The binder covers a surface of a gammaproteobacterial putative pre-16S rRNA nuclease where a helix lies beside several strands, with loops and part of another helix nearby. It is a 120-residue nanobody, whose three variable loops are called CDR1, CDR2 and CDR3. All structures and outcomes here are computed predictions, with no experiment behind them.

Target sequence: MSNRPVPQIKPNQTYLGFDFGTKRIGVSIGQTITFTAKPLGNVKAVEGIPNWQTLDDYVQEWQPDGFVVGMPLNMDGSVSEMSQRANKFANRLHGRFGKPSFNQDERLSTRDARDRLENDPRYEQWKKHPVDSLAAVIILEDWFNLHRQEQSD

Starting nanobody: QVQLQESGGGLVQPGGSLRLSCAASGSTLFINILGWYRQDPGKGRELVALIDYDGFTRYAGSVKGRFTISRDNAKNTVYLEMSSLKPEDTAVYYCNAKALDEDGDYEKFWGQGTQVTVSS

Computed backbone of the complex, before any changes:
């Protein structure tokens, strides 16, 4: 959360979630009316630089209010090279689209988001999506779970 | 490769109705999102409507309440039911598919387009 705004989640907002990788970035979409997410697919990347046309398409089509990027910190909480690249990607999202970007510490993950994903009636259809996109669902729902209780001013 | 074939365009009077269809065929790609775009002469393509595999839809504001998108997942076919048509709906309508390859990478495909003309 070092250089990110404090989340203020409002009803009827849409968020994109991201499982960052240097070759592929998994994408999910979620809404604050349900605090649930679903997979969308991957975005190709080269050395962590995403295919911006694909991201432009997602943003134009779904009109998200913000972005959530998973942070793969080292187990001791120190910054890894991959977490530095994920943070750079989050900065690029904000810079390109003018929407707030938030980090989600992936070490804070619980079974709750994974259990909901695996018990969703649509799960058999969603398994046709790539693993990175399913991971992005977990990242976004973990973020929702962490911040949904912080809606007071 | 995904191949898209549109049908159902034509000439119709203001206030009339048309139903467009688009069948997707081709490789083993998972077609996640199907949609309709339109292009006015001299302009770029603009979104009309989209529908994902789960049935979630979005519409351009100019067509909400008049157009309905639907899909048949078993046939990989998307439909656009257009009613209360106006002259400003005149355009070439393009089918679009957004699909995932085996690596989960996102690709998009376009149909050839079908002309819709609303004129008295």
């Amino acid at each position: 959360m070092s250089n990110r705004p404090v989340p203020q989640i409002k009803p009827n907002q849409t968020y994109l979630g991201f499982d960052f990788g240097t070759k592929r970035i998994g994408v999910s979409i979620g809404q604050t009316i349900t605090f649930t997410a679903k997979p969308l697919g991957n975005v190709k990347a080269v050395e962590g630089i995403p295919n911006w046309q694909t991201l432009d398409d997602y943003v134009q089509e779904w009109q998200p209010d913000g972005f959530v990027v998973g942070m793969p910190l080292n187990m001791d909480g120190s910054v890894s090279e991959m977490s530095q690249r994920a943070n750079k990607f989050a900065n690029r999202l904000h810079g390109r689209f003018g929407k707030p970007s938030f980090n989600q510490d992936e070490r804070l993950s619980t079974r709750d988001a994974r259990d909901r994903l695996e018990n969703d009636p649509r799960y058999e259809q969603w398994k046709k999506h790539p693993v990175d996109s399913l991971a992005a669902v977990i990242i976004l729902e973990d973020w929702f779970n962490l911040h949904r209780q912080e809606q007071s001013d | 490769q995904v191949q898209l074939q549109e049908s159902g365009g034509g000439l119709v009077q203001p206030g009339g109705s048309l139903r467009l269809s688009c069948a997707a065929s081709g490789s083993t790609l998972f077609i996640n999102i199907l949609g309709w775009y339109r292009q006015d002469p001299g302009k770029g393509r603009e979104l009309v409507a989209l529908i994902d595999y789960d049935g979630f839809t979005r519409y351009a504001g100019s067509v909400k309440g008049r157009f309905t998108i639907s899909r048949d997942n078993a046939k990989n076919t998307v439909y656009l039911e257009m009613s209360s048509l106006k002259p400003e709906d005149t355009a070439v309508y393009y089918c679009n598919a957004k699909a995932l390859d085996e690596d989960g990478d996102y690709e998009k495909f376009w149909g050839q387009g079908t002309q819709v003309t609303v004129s008295s």

Numbering is sequential along each chain and follows no antibody scheme. Each trial mutates the running best binder, initially the starting nanobody, and is compared with it.

## Trial 1: K98Y

Is K98Y in CDR3 expected to enhance or reduce affinity?

Result: It is expected to reduce affinity sharply. The binder's K98 forms a salt bridge with target E61, and the tyrosine variant has no reliable pose. A bulky, neutral ring probably cannot replace that charge pairing, so K98 stays.

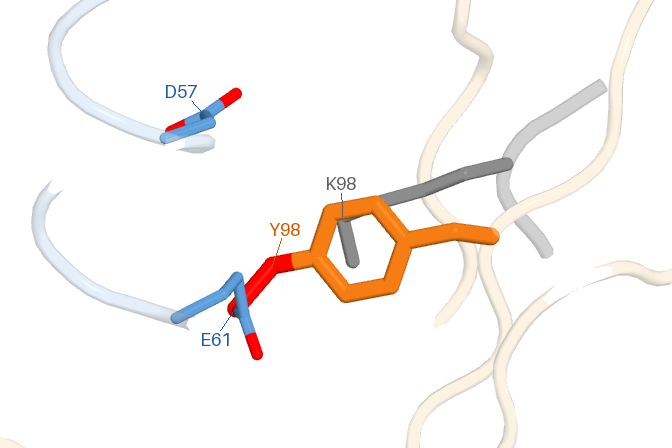
K98Y beside target D57 and E61, with the old side chain gray, the new one orange and target residues blue. Only one of the repeated predictions is pictured each time, with dashes for its possible hydrogen bonds; a bond that most other predictions lack is treated as absent in the text.

## Trial 2: K108L

If CDR3 carried K108L, would binding get stronger?

Result: No, it is predicted to weaken. Leucine cannot form the lysine's salt bridge with target D57, and the variant cannot be placed with confidence. This acidic helix seems to favor positive partners, and K108 is retained.

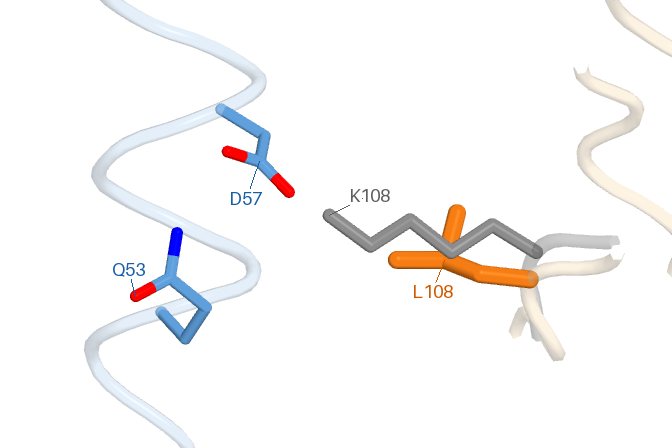
K108L near target Q53 and D57.

## Trial 3: D105N

Briefly, what does D105N in CDR3 do to binding?

Result: It has essentially no predicted effect. Aspartate and asparagine both rest against target K44, suggesting that the charge adds little in this design. The running best keeps D105.

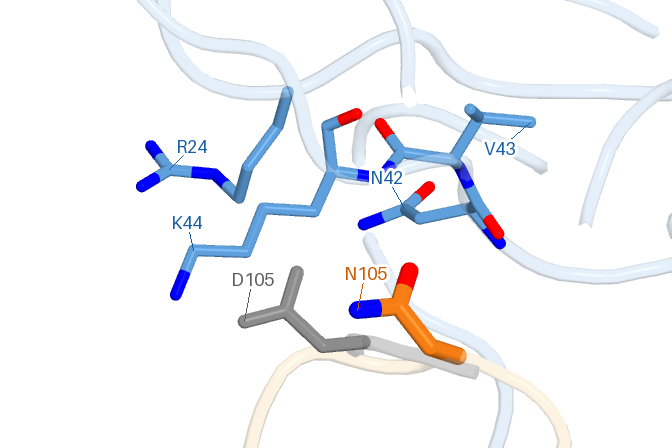
D105N with target R24, N42, V43 and K44.

## Trial 4: D54F and F56W

Are D54F and F56W, together in CDR2, likely to hurt the interaction?

Result: No, they are predicted to help. Binder position 54 trades a hydrogen bond to target W126 for packing against K38, P39, Q125, W126 and H129. At position 56, tryptophan keeps the contact with target W62 and also reaches I29, G30, Q31 and K38.

Among other shifts, the backbone of binder D103 gains a hydrogen bond to target R24, while binder G104 loses its backbone bond to target N42. Broader aromatic packing plausibly explains the gain, though neither mutation can be credited alone. Both are carried forward.

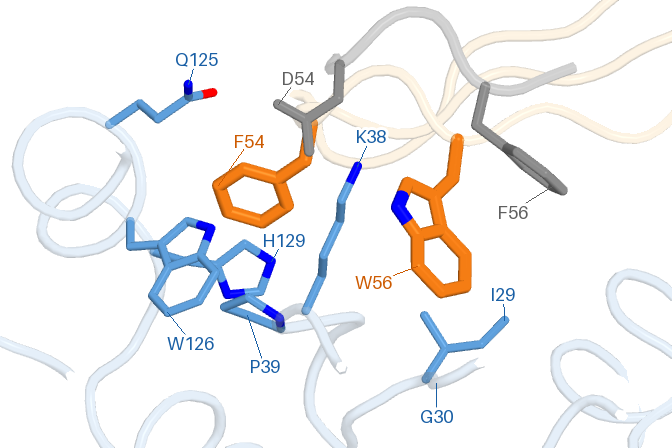
D54F and F56W among target I29, G30, K38, P39, Q125, W126 and H129.

## Trial 5: G104D

Is binding gained or reduced with G104D in CDR3?

Result: Predicted binding is reduced. Glycine only grazes target R24 and N42. Aspartate lies against R24, but the neighboring binder D103 loses its backbone hydrogen bond to that arginine, which may outweigh the new contact in this setting. The mutation is not adopted.

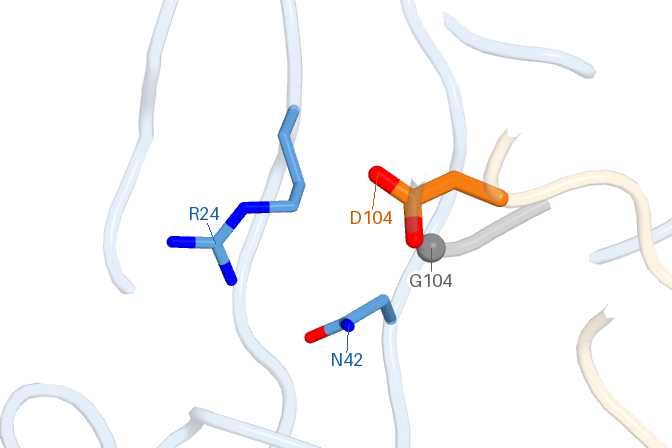
G104D beside target R24 and N42.

## Trial 6: Y53F

Would the CDR2 variant Y53F outcompete the running best for the target?

Result: Plausibly not, as they are predicted to be evenly matched. Tyrosine makes only glancing contact with target Q125 and K128, while phenylalanine packs against K128. The hydroxyl appears to matter little here, and Y53 stays.

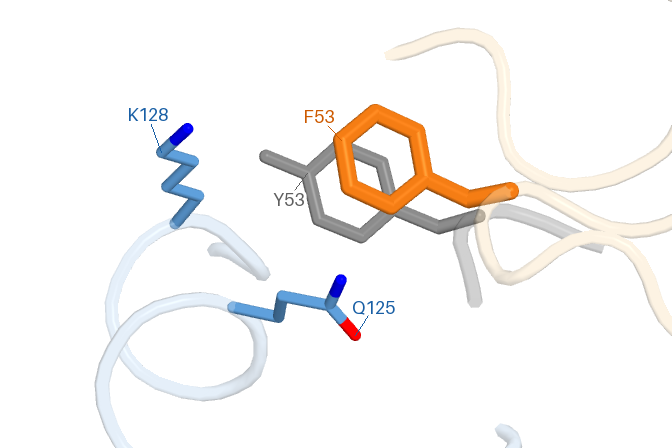
Y53F near target Q125 and K128.

## Trial 7: L50F

Is L50F in CDR2 expected to raise or lower affinity?

Result: It is expected to lower affinity greatly. Leucine sits against target E61 and W62, and with phenylalanine no convincing complex emerges. The rigid ring may be too large for this spot, so L50 remains.

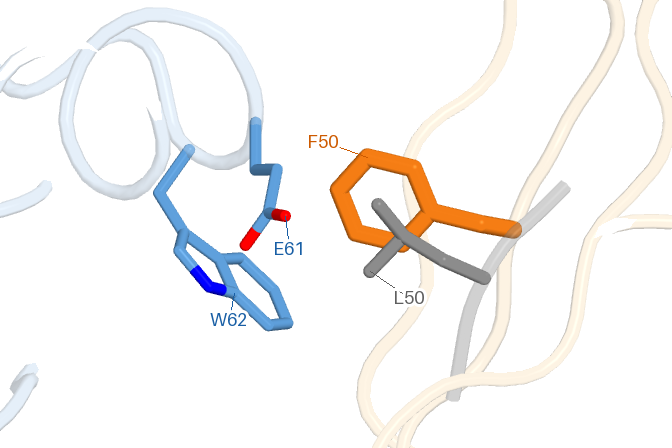
L50F with target E61 and W62.

## Trial 8: L50Q

If the binder carried L50Q instead, would it bind more strongly?

Result: No, modelled binding weakens severely, and the pose is uncertain. Glutamine is closer to leucine in size but brings a polar amide to the contact with target E61 and W62. Together, the two substitutions suggest a need for both leucine's shape and its nonpolar character. L50 is kept.

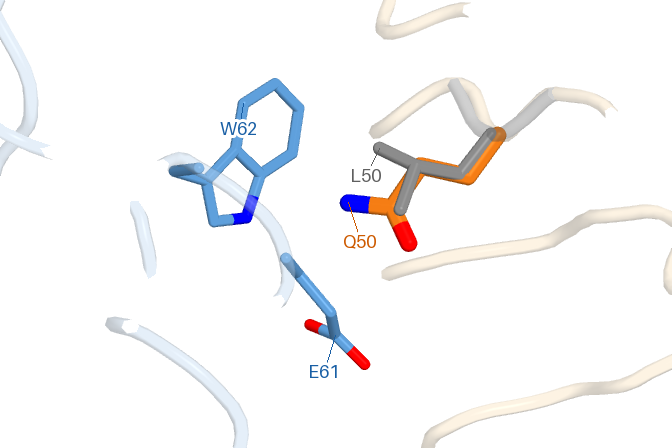
L50Q overlaid on the earlier design's pose, with target E61 and W62.

## Trial 9: F54W

In short, how does F54W in CDR2 affect binding?

Result: It impairs predicted binding. Tryptophan keeps phenylalanine's contacts with target K38, P39, Q125, W126 and H129, and even adds a hydrogen bond to the P39 backbone. These contacts do not explain the decline, although elsewhere binder D103 loses its bond to target R24. F54 stays.

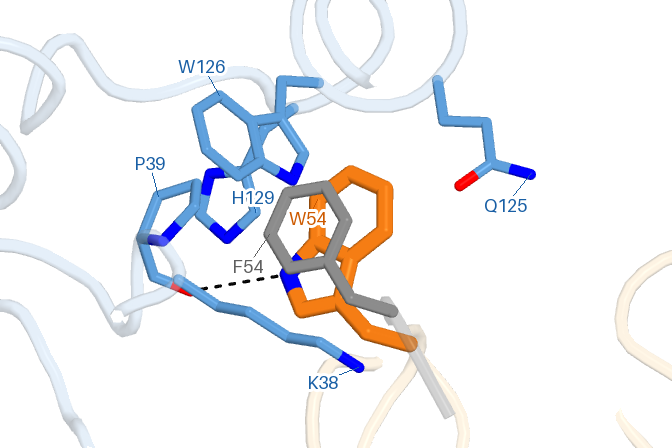
F54W among target K38, P39, Q125, W126 and H129.

## Trial 10: D52N

Is D52N in CDR2 likely to harm the interaction?

Result: No, it is predicted to help greatly. Aspartate simply leans on target W62. Asparagine keeps that contact, packs against target L40 and hydrogen-bonds to the backbone of P39 and L40.

An amide can donate hydrogen bonds to backbone carbonyls, which a charged aspartate cannot, so it probably suits this strand better. Although binder F54 loses contact with target K38 and Q125, D52N joins the running best.

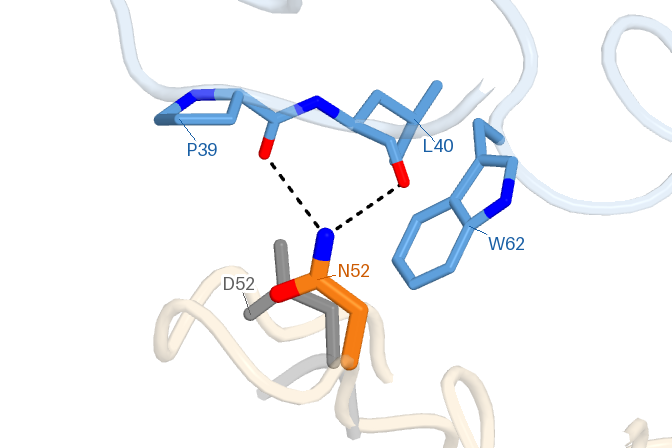
D52N beside target P39, L40 and W62.

## Trial 11: Y106A

Does Y106A in CDR3 gain or lose binding?

Result: It loses a great deal of predicted binding. Tyrosine rests on target T54 and hydrogen-bonds to Y58, whereas the alanine variant has no dependable pose. A methyl group is presumably too small to stand in for the ring and its hydroxyl. Y106 is retained.

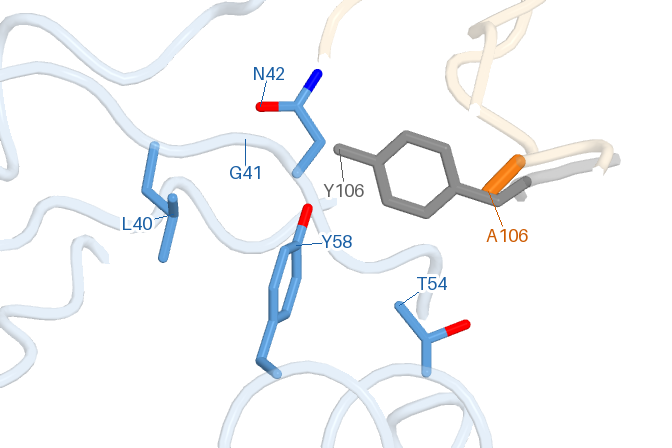
Y106A with target L40, G41, N42, T54 and Y58.

## Trial 12: F54W and Y106I

Would a variant with F54W and Y106I outcompete the running best?

Result: No, it is predicted to lose by a wide margin, and its placement is unresolved. In the running best, F54 contacts target P39, W126 and V131, and Y106 makes a hydrogen bond to target Y58 that isoleucine's side chain cannot. Earlier trials make both mutations suspect, but their shares cannot be separated. Neither is kept.

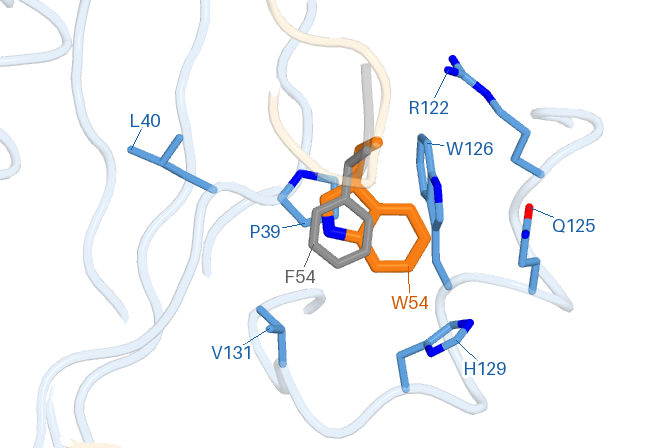
F54W overlaid on the earlier design's pose, near target P39, R122, W126, H129 and V131.

## Trial 13: N52L

Is N52L in CDR2 expected to enhance or reduce affinity?

Result: It is expected to reduce affinity steeply. Leucine still touches target W62 but loses the hydrogen bonds to the P39 and L40 backbone, and binder W56 loses its own contact with W62. Since leucine is about asparagine's size, the amide is probably what matters. N52 stays.

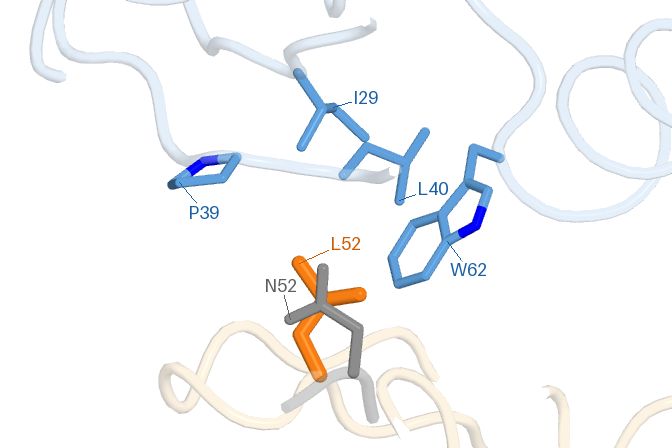
N52L with target I29, P39, L40 and W62.

## Trial 14: Y53Q and K108T

If the binder carried Y53Q and K108T, would binding get stronger?

Result: No, computed binding becomes far weaker, with no trustworthy pose. In the running best, Y53 packs against and hydrogen-bonds to target H129, while K108 pairs with target D57. Losing that salt bridge is a plausible cause, as with K108L, but removing the ring may also contribute. Both mutations are dropped.

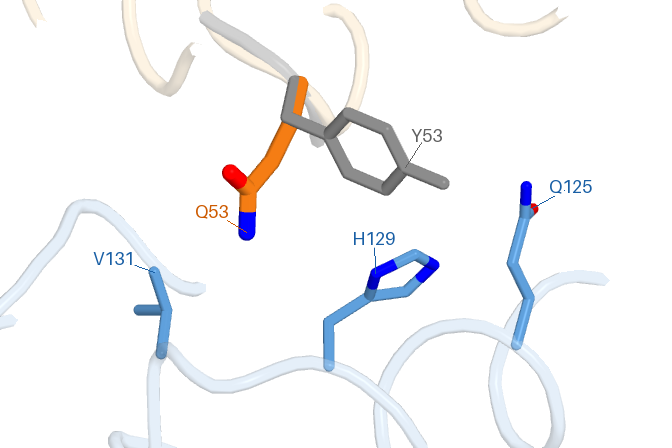
Y53Q overlaid on the earlier design's pose, with target Q125, H129 and V131.

## Trial 15: G104D

Briefly, what does G104D do to binding in the current running best?

Result: It improves predicted binding. Where glycine merely brushes target K44, aspartate forms a salt bridge with target R24 and a hydrogen bond to N42. Binder D105 also gains a salt bridge with K44, as binder D103 loses contact with that lysine.

The same mutation fares worse in trial 5, and the two backgrounds differ only by D52N. That change may seat the binder so that CDR3 can pair its charges. G104D is carried forward.

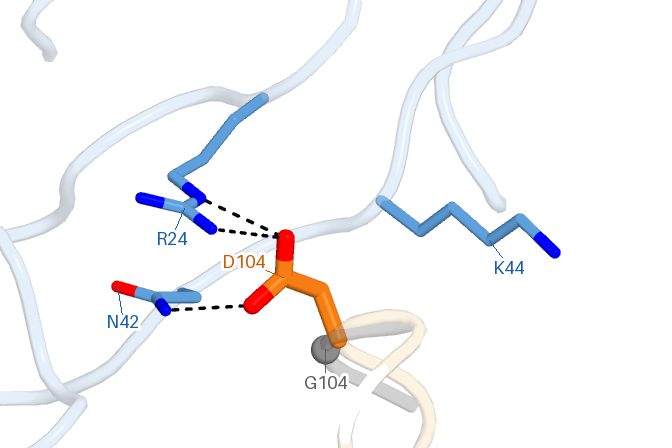
G104D beside target R24, N42 and K44.

## Trial 16: N52Y

Is N52Y in CDR2 likely to hurt the interaction?

Result: Yes, it is predicted to hurt badly, leaving no well-defined complex. Tyrosine is probably too bulky to sit beside target W62 and reproduce asparagine's bonds to the P39 and L40 backbone. N52 remains.

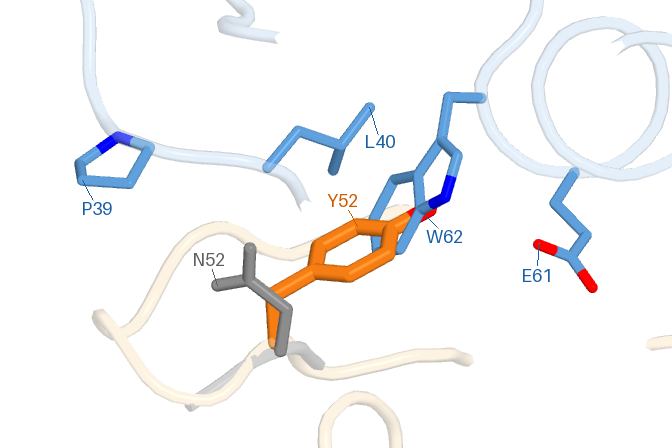
N52Y overlaid on the earlier design's pose, with target P39, L40, E61 and W62.

## What this target wants

The overall best design carries D52N, D54F, F56W and G104D. It has a confidently modelled interface and is predicted to bind far better than the starting nanobody.

Final sequence: QVQLQESGGGLVQPGGSLRLSCAASGSTLFINILGWYRQDPGKGRELVALINYFGWTRYAGSVKGRFTISRDNAKNTVYLEMSSLKPEDTAVYYCNAKALDEDDDYEKFWGQGTQVTVSS

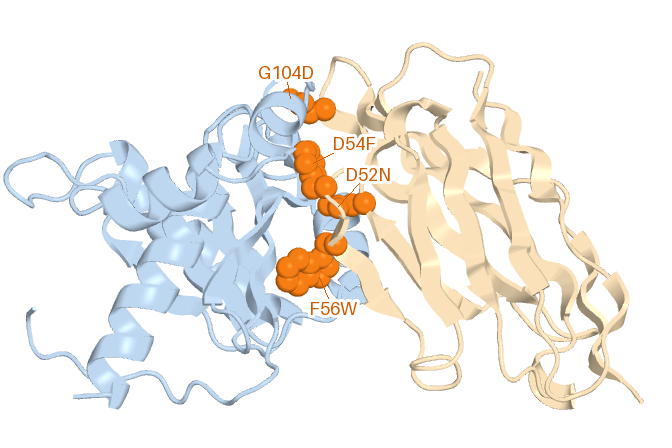
The whole final complex, with the target pale blue, the binder pale orange and side chains that differ from the start as orange spheres.

In the binder's CDR2, the predictions favor a small amide at 52, bonded to the backbone of target P39 and L40, and leucine at 50 against target E61 and W62. They also favor phenylalanine at 54 and tryptophan at 56, introduced only as a pair, which cover the surfaces around target W126 and W62 respectively.

In CDR3, they favor lysines at 98 and 108 opposite target E61 and D57, and tyrosine at 106 reaching target Y58. Aspartate at 104, facing target R24, is favored only once N52 is present.

The predictions argue against neutral replacements for those lysines, a bulky or polar residue at 50, leucine or tyrosine at 52, tryptophan at 54 and a truncated side chain at 106.